The target is a bacterial glutaredoxin.

Target sequence: MKEVLVYTTNYCPYCVKAKELLKMKNINFKEIDLTGDDHARIELVTKAKGRKTVPQIFIGDYHVGGCDDLHTLNDQGKLEDLLK

Starting minibinder sequence: QKKKAKIKPVETKDSPLPDIVLFLDGEAIARVVFLDDMKNGKPDPKLGLAILDKNGNVIKSFVLYLKKPPTEKELIKLSKEMFEKNLGVKVIDQ

Co-folded model of the target and the binder:
Amino acid sequence: MKEVLVYTTNYCPYCVKAKELLKMKNINFKEIDLTGDDHARIELVTKAKGRKTVPQIFIGDYHVGGCDDLHTLNDQGKLEDLLK
Amino acid sequence: QKKKAKIKPVETKDSPLPDIVLFLDGEAIARVVFLDDMKNGKPDPKLGLAILDKNGNVIKSFVLYLKKPPTEKELIKLSKEMFEKNLGVKVIDQ
């Protein structure tokens, strides 16, 4: 099972939605809270292929994207395959 | 004598302002990003300068705190200043 990382900040309703989807699907994840960590924020934005919003979700080395991208992947039935 | 380097604005998803990428000899060696963050419910705008290795990984970063979001023209000017100060290059227009 690949590790799921969710990057979040405070005051982030889409982060809550993304985490709720993962919980509903019984997918364990590690939450990385970027609040107040400017250097980690810069590194994430660079790693996330220019995406600057939270949440950002990674499954292993695969960059899923944000909340909408996660929901799209789930609607397509592909989320569990990426975890293998 | 300072090496001459070029910048290129690169449009990003989810941001009204581009990233400003610094190229030396055709290689991307640094990137300035605008972060329109919130801290405790209040605006916390800043520029991040990321120094890149040859694989595009961030090896060092610097932060410039702002009072308000910049215009694109201000972003470009500040990015040139950050590159020249922190990398010892001369930024040329091309």

All structures and binding outcomes described here come from computation, and none has been measured by experiment.

## Variant 1: Asp37Pro

The binder mutation Asp37Pro leaves predicted affinity about level with the starting design, which remains the template. Asp37 lies in a loop, where it forms a salt bridge with target Arg41 but also sits near the like charge of target Asp38. Proline only grazes Arg41, and a second salt bridge, from binder Asp19 to target Lys52, disappears. Relief of repulsion may offset the lost attractions.

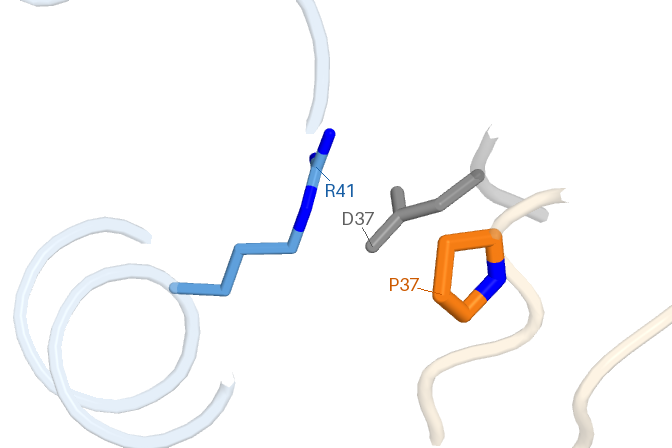
Asp37Pro beside target Arg41, with the old side chain in gray, the new one in orange and the target in blue. In every panel, a dashed line is a polar contact in that particular model; the description keeps to bonds found in a majority of the models.

## Variant 2: Ser15Thr + Leu35His + Leu52Met

Predicted affinity falls with Ser15Thr + Leu35His + Leu52Met. In the template, loop residue Ser15 rests against target Lys52, Leu35 in strand 3 lies against target Arg41, and Leu52 in strand 4 just reaches target Thr46. The variant cannot be placed reliably on the target, so its contacts are unknown and no single mutation can be blamed.

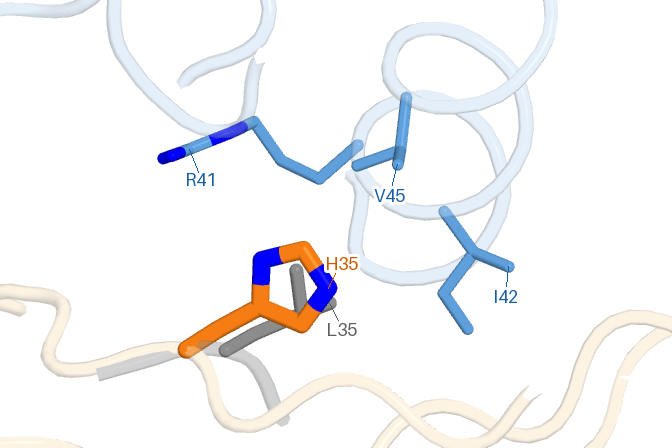
Leu35His with target Arg41, Ile42 and Val45.

## Variant 3: Ser61Gln

The Ser61Gln variant is predicted to bind more weakly. Ser61, in strand 5, hydrogen-bonds to target His39 and fits against target Ile42. Glutamine can also form hydrogen bonds, but it may be too long for this site. That explanation is tentative because the variant has no dependable bound structure.

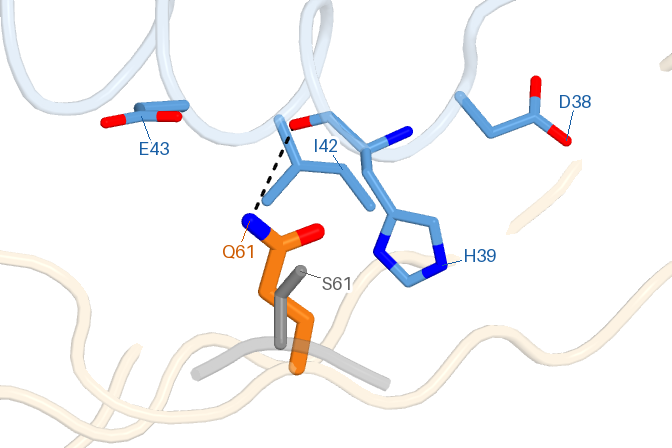
Ser61Gln among target Asp38, His39, Ile42 and Glu43.

## Variant 4: Lys13Leu

Lys13Leu makes little difference to the score and is not retained. The loop lysine sits near target Arg51, another positive charge, whereas leucine brushes target Gly50 and Arg51. Removing the charge brings no clear benefit, which suggests that this repulsion costs little.

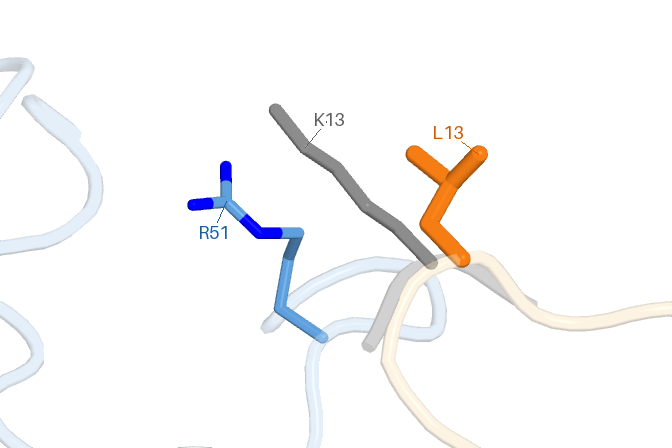
Lys13Leu next to target Arg51.

## Variant 5: Gly48Phe + Leu52Thr + Phe62Gln

With Gly48Phe + Leu52Thr + Phe62Gln, the modelled interface deteriorates sharply. The original residues make only marginal contact: Gly48 and Leu52 in strand 4 with target Ile42 and Thr46, respectively, and Phe62 in strand 5 with target His39 and Ile42. No reliable binding arrangement emerges for the variant. Adding bulk at a glycine and making two hydrophobic positions polar could disturb the binder's sheet, but the effects cannot be separated.

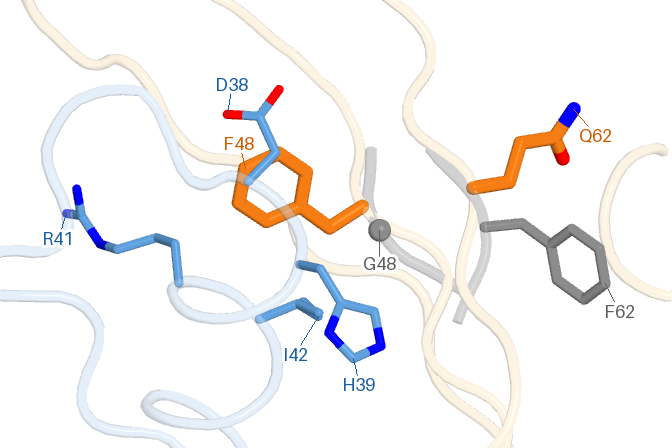
Gly48Phe + Phe62Gln with target Asp38, His39, Arg41 and Ile42.

## Variant 6: Val33Phe

Predicted affinity rises with Val33Phe, and this variant becomes the template. Valine in strand 3 contacts target Val45, while phenylalanine extends across target Ile42, Val45 and Lys52. The larger ring probably covers this largely nonpolar patch more fully, including the hydrocarbon part of the lysine.

Elsewhere, target Lys52 gains a hydrogen bond from binder Thr12 and a contact with binder Leu35, while losing its contact with binder Ser15. Binder Asp37 also no longer sits close to the negative charge of target Asp38.

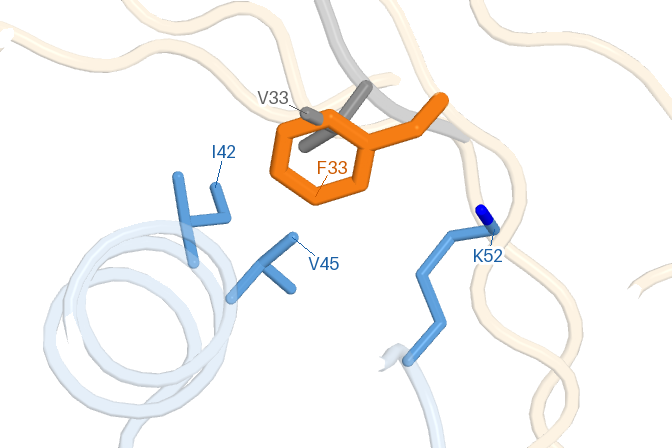
Val33Phe with target Ile42, Val45 and Lys52.

## Variant 7: Asp19Glu + Phe33Tyr + Phe62Leu

Asp19Glu + Phe33Tyr + Phe62Leu is inferior to the new template by the score. In strand 2, Glu19 gives up the salt bridge to target Lys52 and only skims target Gly50. Tyr33 keeps target Ile42 and Val45 and hydrogen-bonds to target Thr46, but leaves Lys52. Leu62 is as peripheral as the phenylalanine it replaces.

Among other shifts, binder Thr12 loses its hydrogen bond to Lys52. A looser hold on this target lysine plausibly explains the decline, although no mutation is isolated.

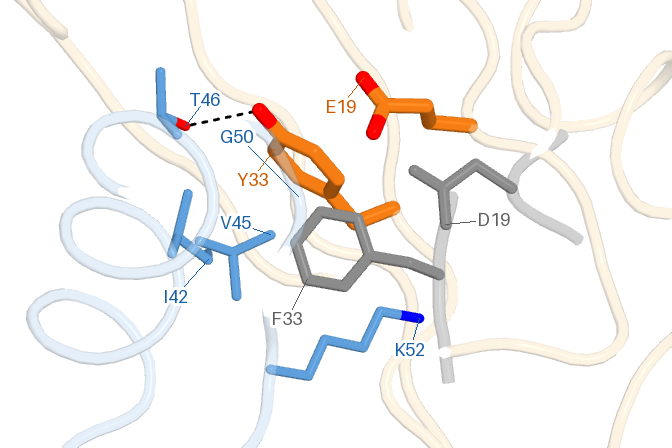
Asp19Glu + Phe33Tyr with target Ile42, Val45, Thr46, Gly50 and Lys52.

## Variant 8: Asp19Asn + Lys39Leu + Phe83Leu

With Asp19Asn + Lys39Leu + Phe83Leu, the modelled interface improves, and all three mutations enter the template. Asn19 replaces the salt bridge with hydrogen bonds to target Lys52 and the backbone of target Gly50. Leu39, in a loop, lightly touches target Thr35 and Gly36, while position 83 in helix 1 has no persistent target contact before or after.

Binder Lys13 gains contact with target Arg51 and a salt bridge to target Asp69, and binder Asp14 gains a hydrogen bond to the backbone of target Thr53. An amide, which both donates and accepts hydrogen bonds, may suit this target loop, but the gain belongs to the combination.

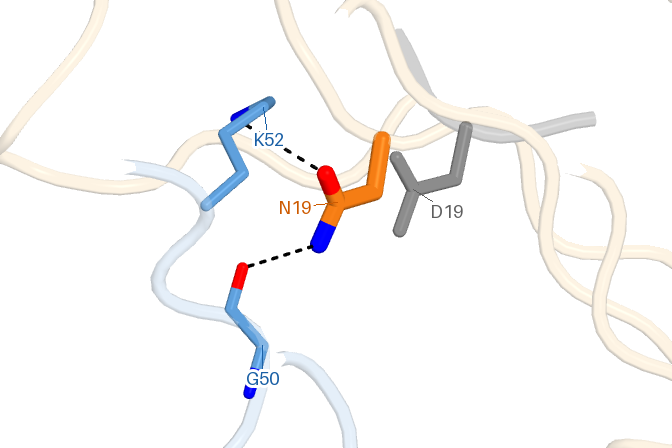
Asp19Asn beside target Gly50 and Lys52.

## Variant 9: Ser15Asp

Ser15Asp lowers predicted affinity. The aspartate keeps serine's contact with target Lys52 and adds a salt bridge. However, neighbouring binder Asp14 loses its close fit against target Arg51 and its hydrogen bonds to the backbone of target Lys52 and Thr53, and it now lies near the like charge of target Asp68. The new ion pair appears to cost more in loop geometry than it returns.

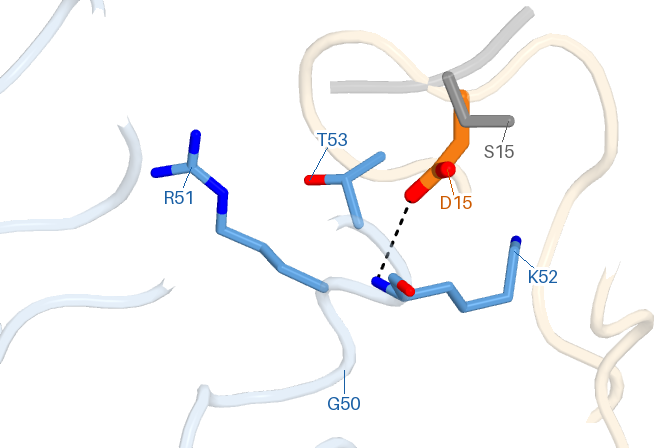
Ser15Asp with target Gly50, Arg51, Lys52 and Thr53.

## Variant 10: Phe62Tyr

The modelled interface is essentially unchanged by Phe62Tyr, and the template keeps phenylalanine. Either ring makes only glancing contact with target His39 and Ile42, so the added hydroxyl seems to find no useful partner.

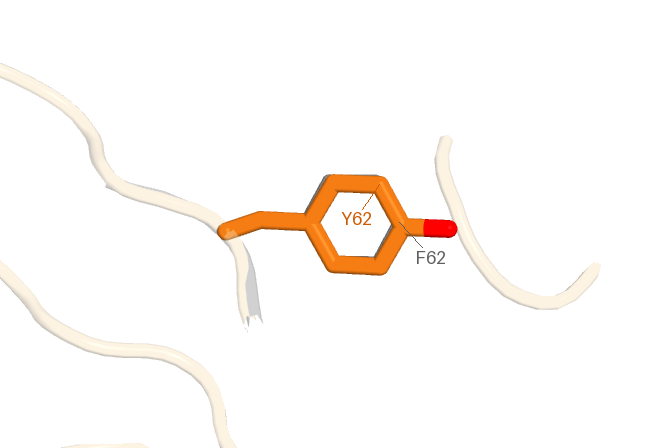
Phe62Tyr, with no target residue near enough to be drawn.

## Variant 11: Pro18Gln + Asn19Ser + Tyr65Asn

Pro18Gln + Asn19Ser + Tyr65Asn is predicted to bind far more weakly. In the template, loop residue Pro18 just reaches target Lys52, Asn19 hydrogen-bonds to target Gly50 and Lys52, and Tyr65 in strand 5 lies against target Asp38 and hydrogen-bonds to it. The variant yields no trustworthy complex. Shorter side chains may miss these partners, and losing proline may loosen the loop, but the individual contributions are unresolved.

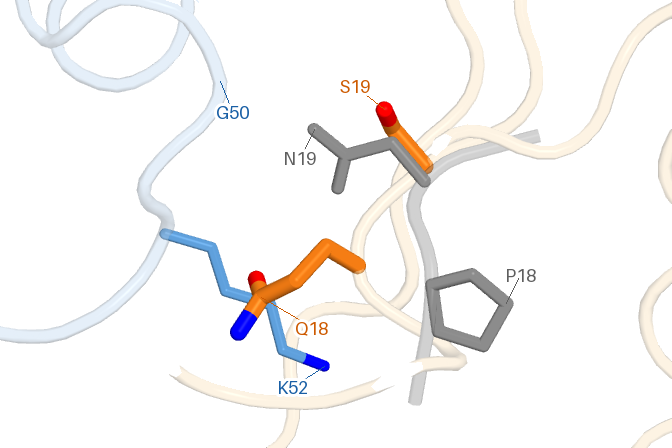
Pro18Gln + Asn19Ser near target Gly50 and Lys52.

## Variant 12: Ala50Tyr

Ala50Tyr is comparable to the template by the score and is not carried forward. Alanine in strand 4 scarcely reaches target Ile42, whereas tyrosine covers target Ile42, Val45 and Thr46. Meanwhile, binder Asp14 loses its hydrogen bonds to the backbone of target Lys52 and Thr53, and binder Ser15 parts from Lys52. Gains on the target helix may be cancelled by losses at the target loop.

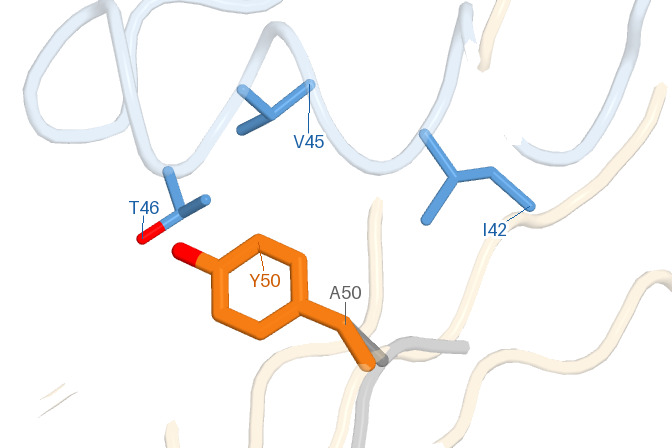
Ala50Tyr with target Ile42, Val45 and Thr46.

## Variant 13: Asp37Tyr

With Asp37Tyr, predicted affinity falls. Tyrosine stays against target Arg41 and hydrogen-bonds to target Asp38, but cannot keep aspartate's salt bridge to Arg41. Proline also removed that bridge, without penalty on the starting design, so its loss is unlikely to be the whole cause. The bulky ring may disturb other contacts, since binder Tyr65 no longer rests on target Asp38, nor binder Ser15 on target Lys52.

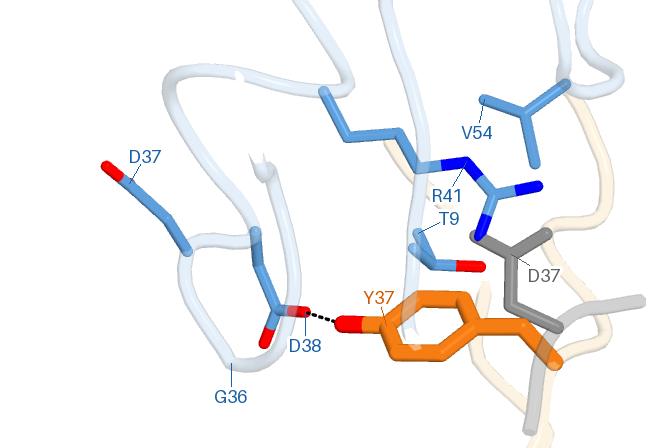
Binder Asp37Tyr with target Thr9, Gly36, Asp37, Asp38, Arg41 and Val54.

## Variant 14: Lys46Leu

Lys46Leu causes a steep fall in predicted affinity. Lys46, in strand 4, lies against target Asp38 and forms a salt bridge with it. Leucine preserves the contact but not the charge pairing, and binder Val63 also loses touch with Asp38. The likely cost is a target carboxylate left at the interface without its positive partner from the binder.

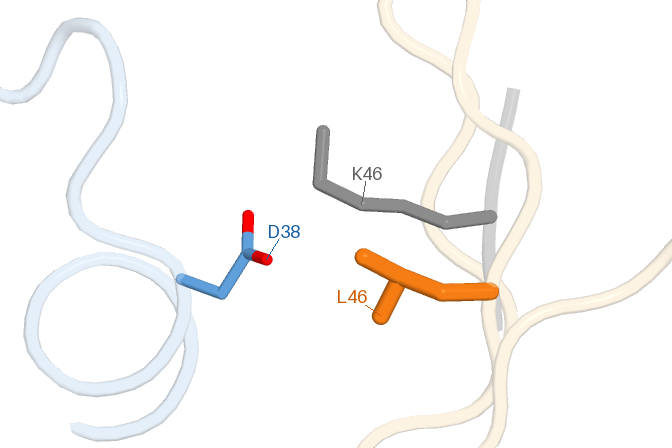
Lys46Leu beside target Asp38.

## Variant 15: Asp14Glu + Asn19Val + Phe34Leu

By the score, Asp14Glu + Asn19Val + Phe34Leu is far inferior to the template. Glu14 keeps the salt bridge to target Arg51 and the hydrogen bond to the backbone of target Lys52, but loses aspartate's contacts with target Thr53. Val19 lacks asparagine's hydrogen bonds and only grazes Lys52. Leu34, in strand 3, gains a backbone hydrogen bond to Lys52, which phenylalanine hardly touched.

Binder Thr12 also loses its bond to Lys52, and binder Lys13 leaves Arg51. Erosion of this polar network probably underlies the result, though each mutation's share is unknown.

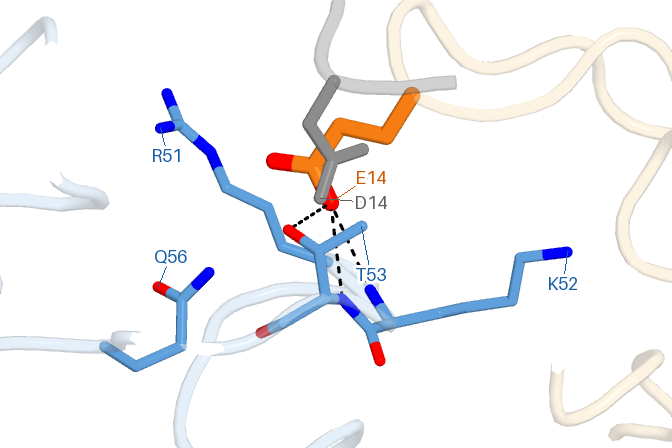
Asp14Glu with target Arg51, Lys52, Thr53 and Gln56.

## Variant 16: Leu22Ala

The Leu22Ala variant is predicted to bind more tightly and becomes the template. Neither leucine nor alanine at this strand 2 position makes lasting contact with the target, so the contacts do not explain the gain. An indirect effect on the binder's fold is possible.

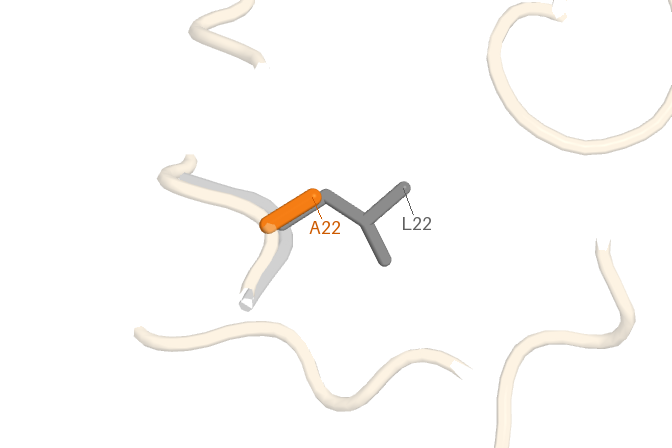
Leu22Ala, with no target residue close enough to appear.

## Variant 17: Phe33Tyr

Predicted affinity holds roughly steady with Phe33Tyr, and the template is kept. Tyrosine still covers target Ile42 and Val45 but loses target Lys52. It gains a hydrogen bond to target Thr46 as binder Arg31 loses one to the same residue, which may be an even exchange. This suggests that tyrosine alone does not account for the decline in variant 7, although the templates differ.

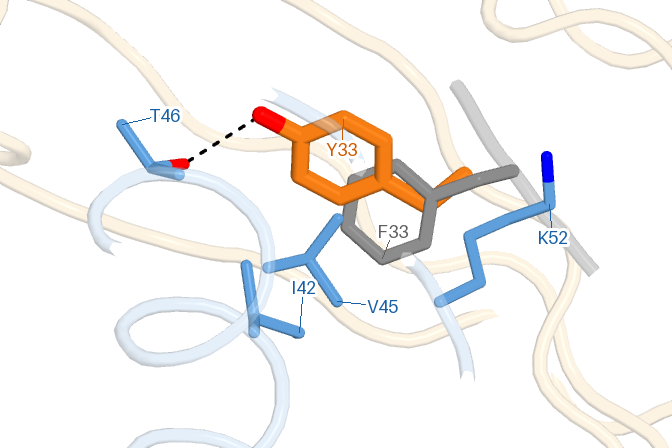
Phe33Tyr with target Ile42, Val45, Thr46 and Lys52.

## Final design and target preferences

The best design is variant 16, which carries Asp19Asn + Leu22Ala + Val33Phe + Lys39Leu + Phe83Leu. It is far superior to the starting design by the score, and its interface is predicted with confidence.

Final sequence: QKKKAKIKPVETKDSPLPNIVAFLDGEAIARVFFLDDMLNGKPDPKLGLAILDKNGNVIKSFVLYLKKPPTEKELIKLSKEMLEKNLGVKVIDQ

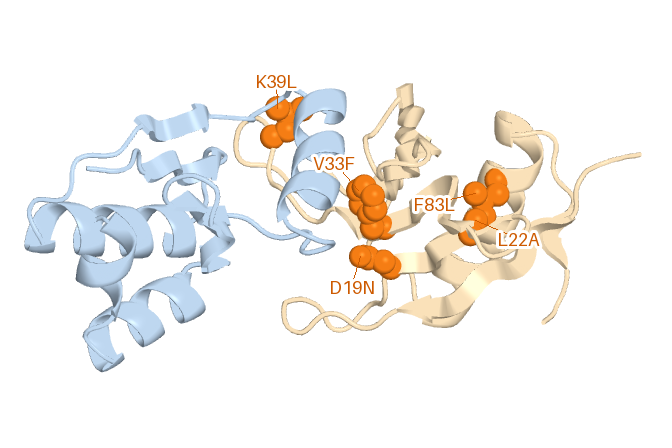
The whole final complex, with the target in pale blue, the binder in pale orange and side chains that differ from the start as orange spheres.

The predictions favor a binder that holds both the target helix from Asp38 to Thr46 and the loop from Gly50 to Thr53. At the helix, the clearest preferences are an aromatic ring at binder position 33, over target Ile42 and Val45, and a positive side chain at position 46, paired with target Asp38. A small polar residue appears to suit position 61, beside target His39. Binder Leu35 and Tyr65 add contacts with target Arg41 and Asp38, respectively, although neither is tested alone.

At the target loop, the favored arrangement is a polar network. Binder Asp14 engages target Arg51, Lys52 and Thr53, while binder Thr12 and Asn19 hydrogen-bond to Lys52. The evidence for these particular side chains is indirect or comes from combined mutations.

The predictions argue against replacing the charge at binder position 46 with a hydrophobic group, lengthening residue 61, or placing a bulky ring at 37 or an acid at 15. Added contacts bring no predicted gain in the variants where they cost binder Asp14 its hydrogen bonds to the target backbone.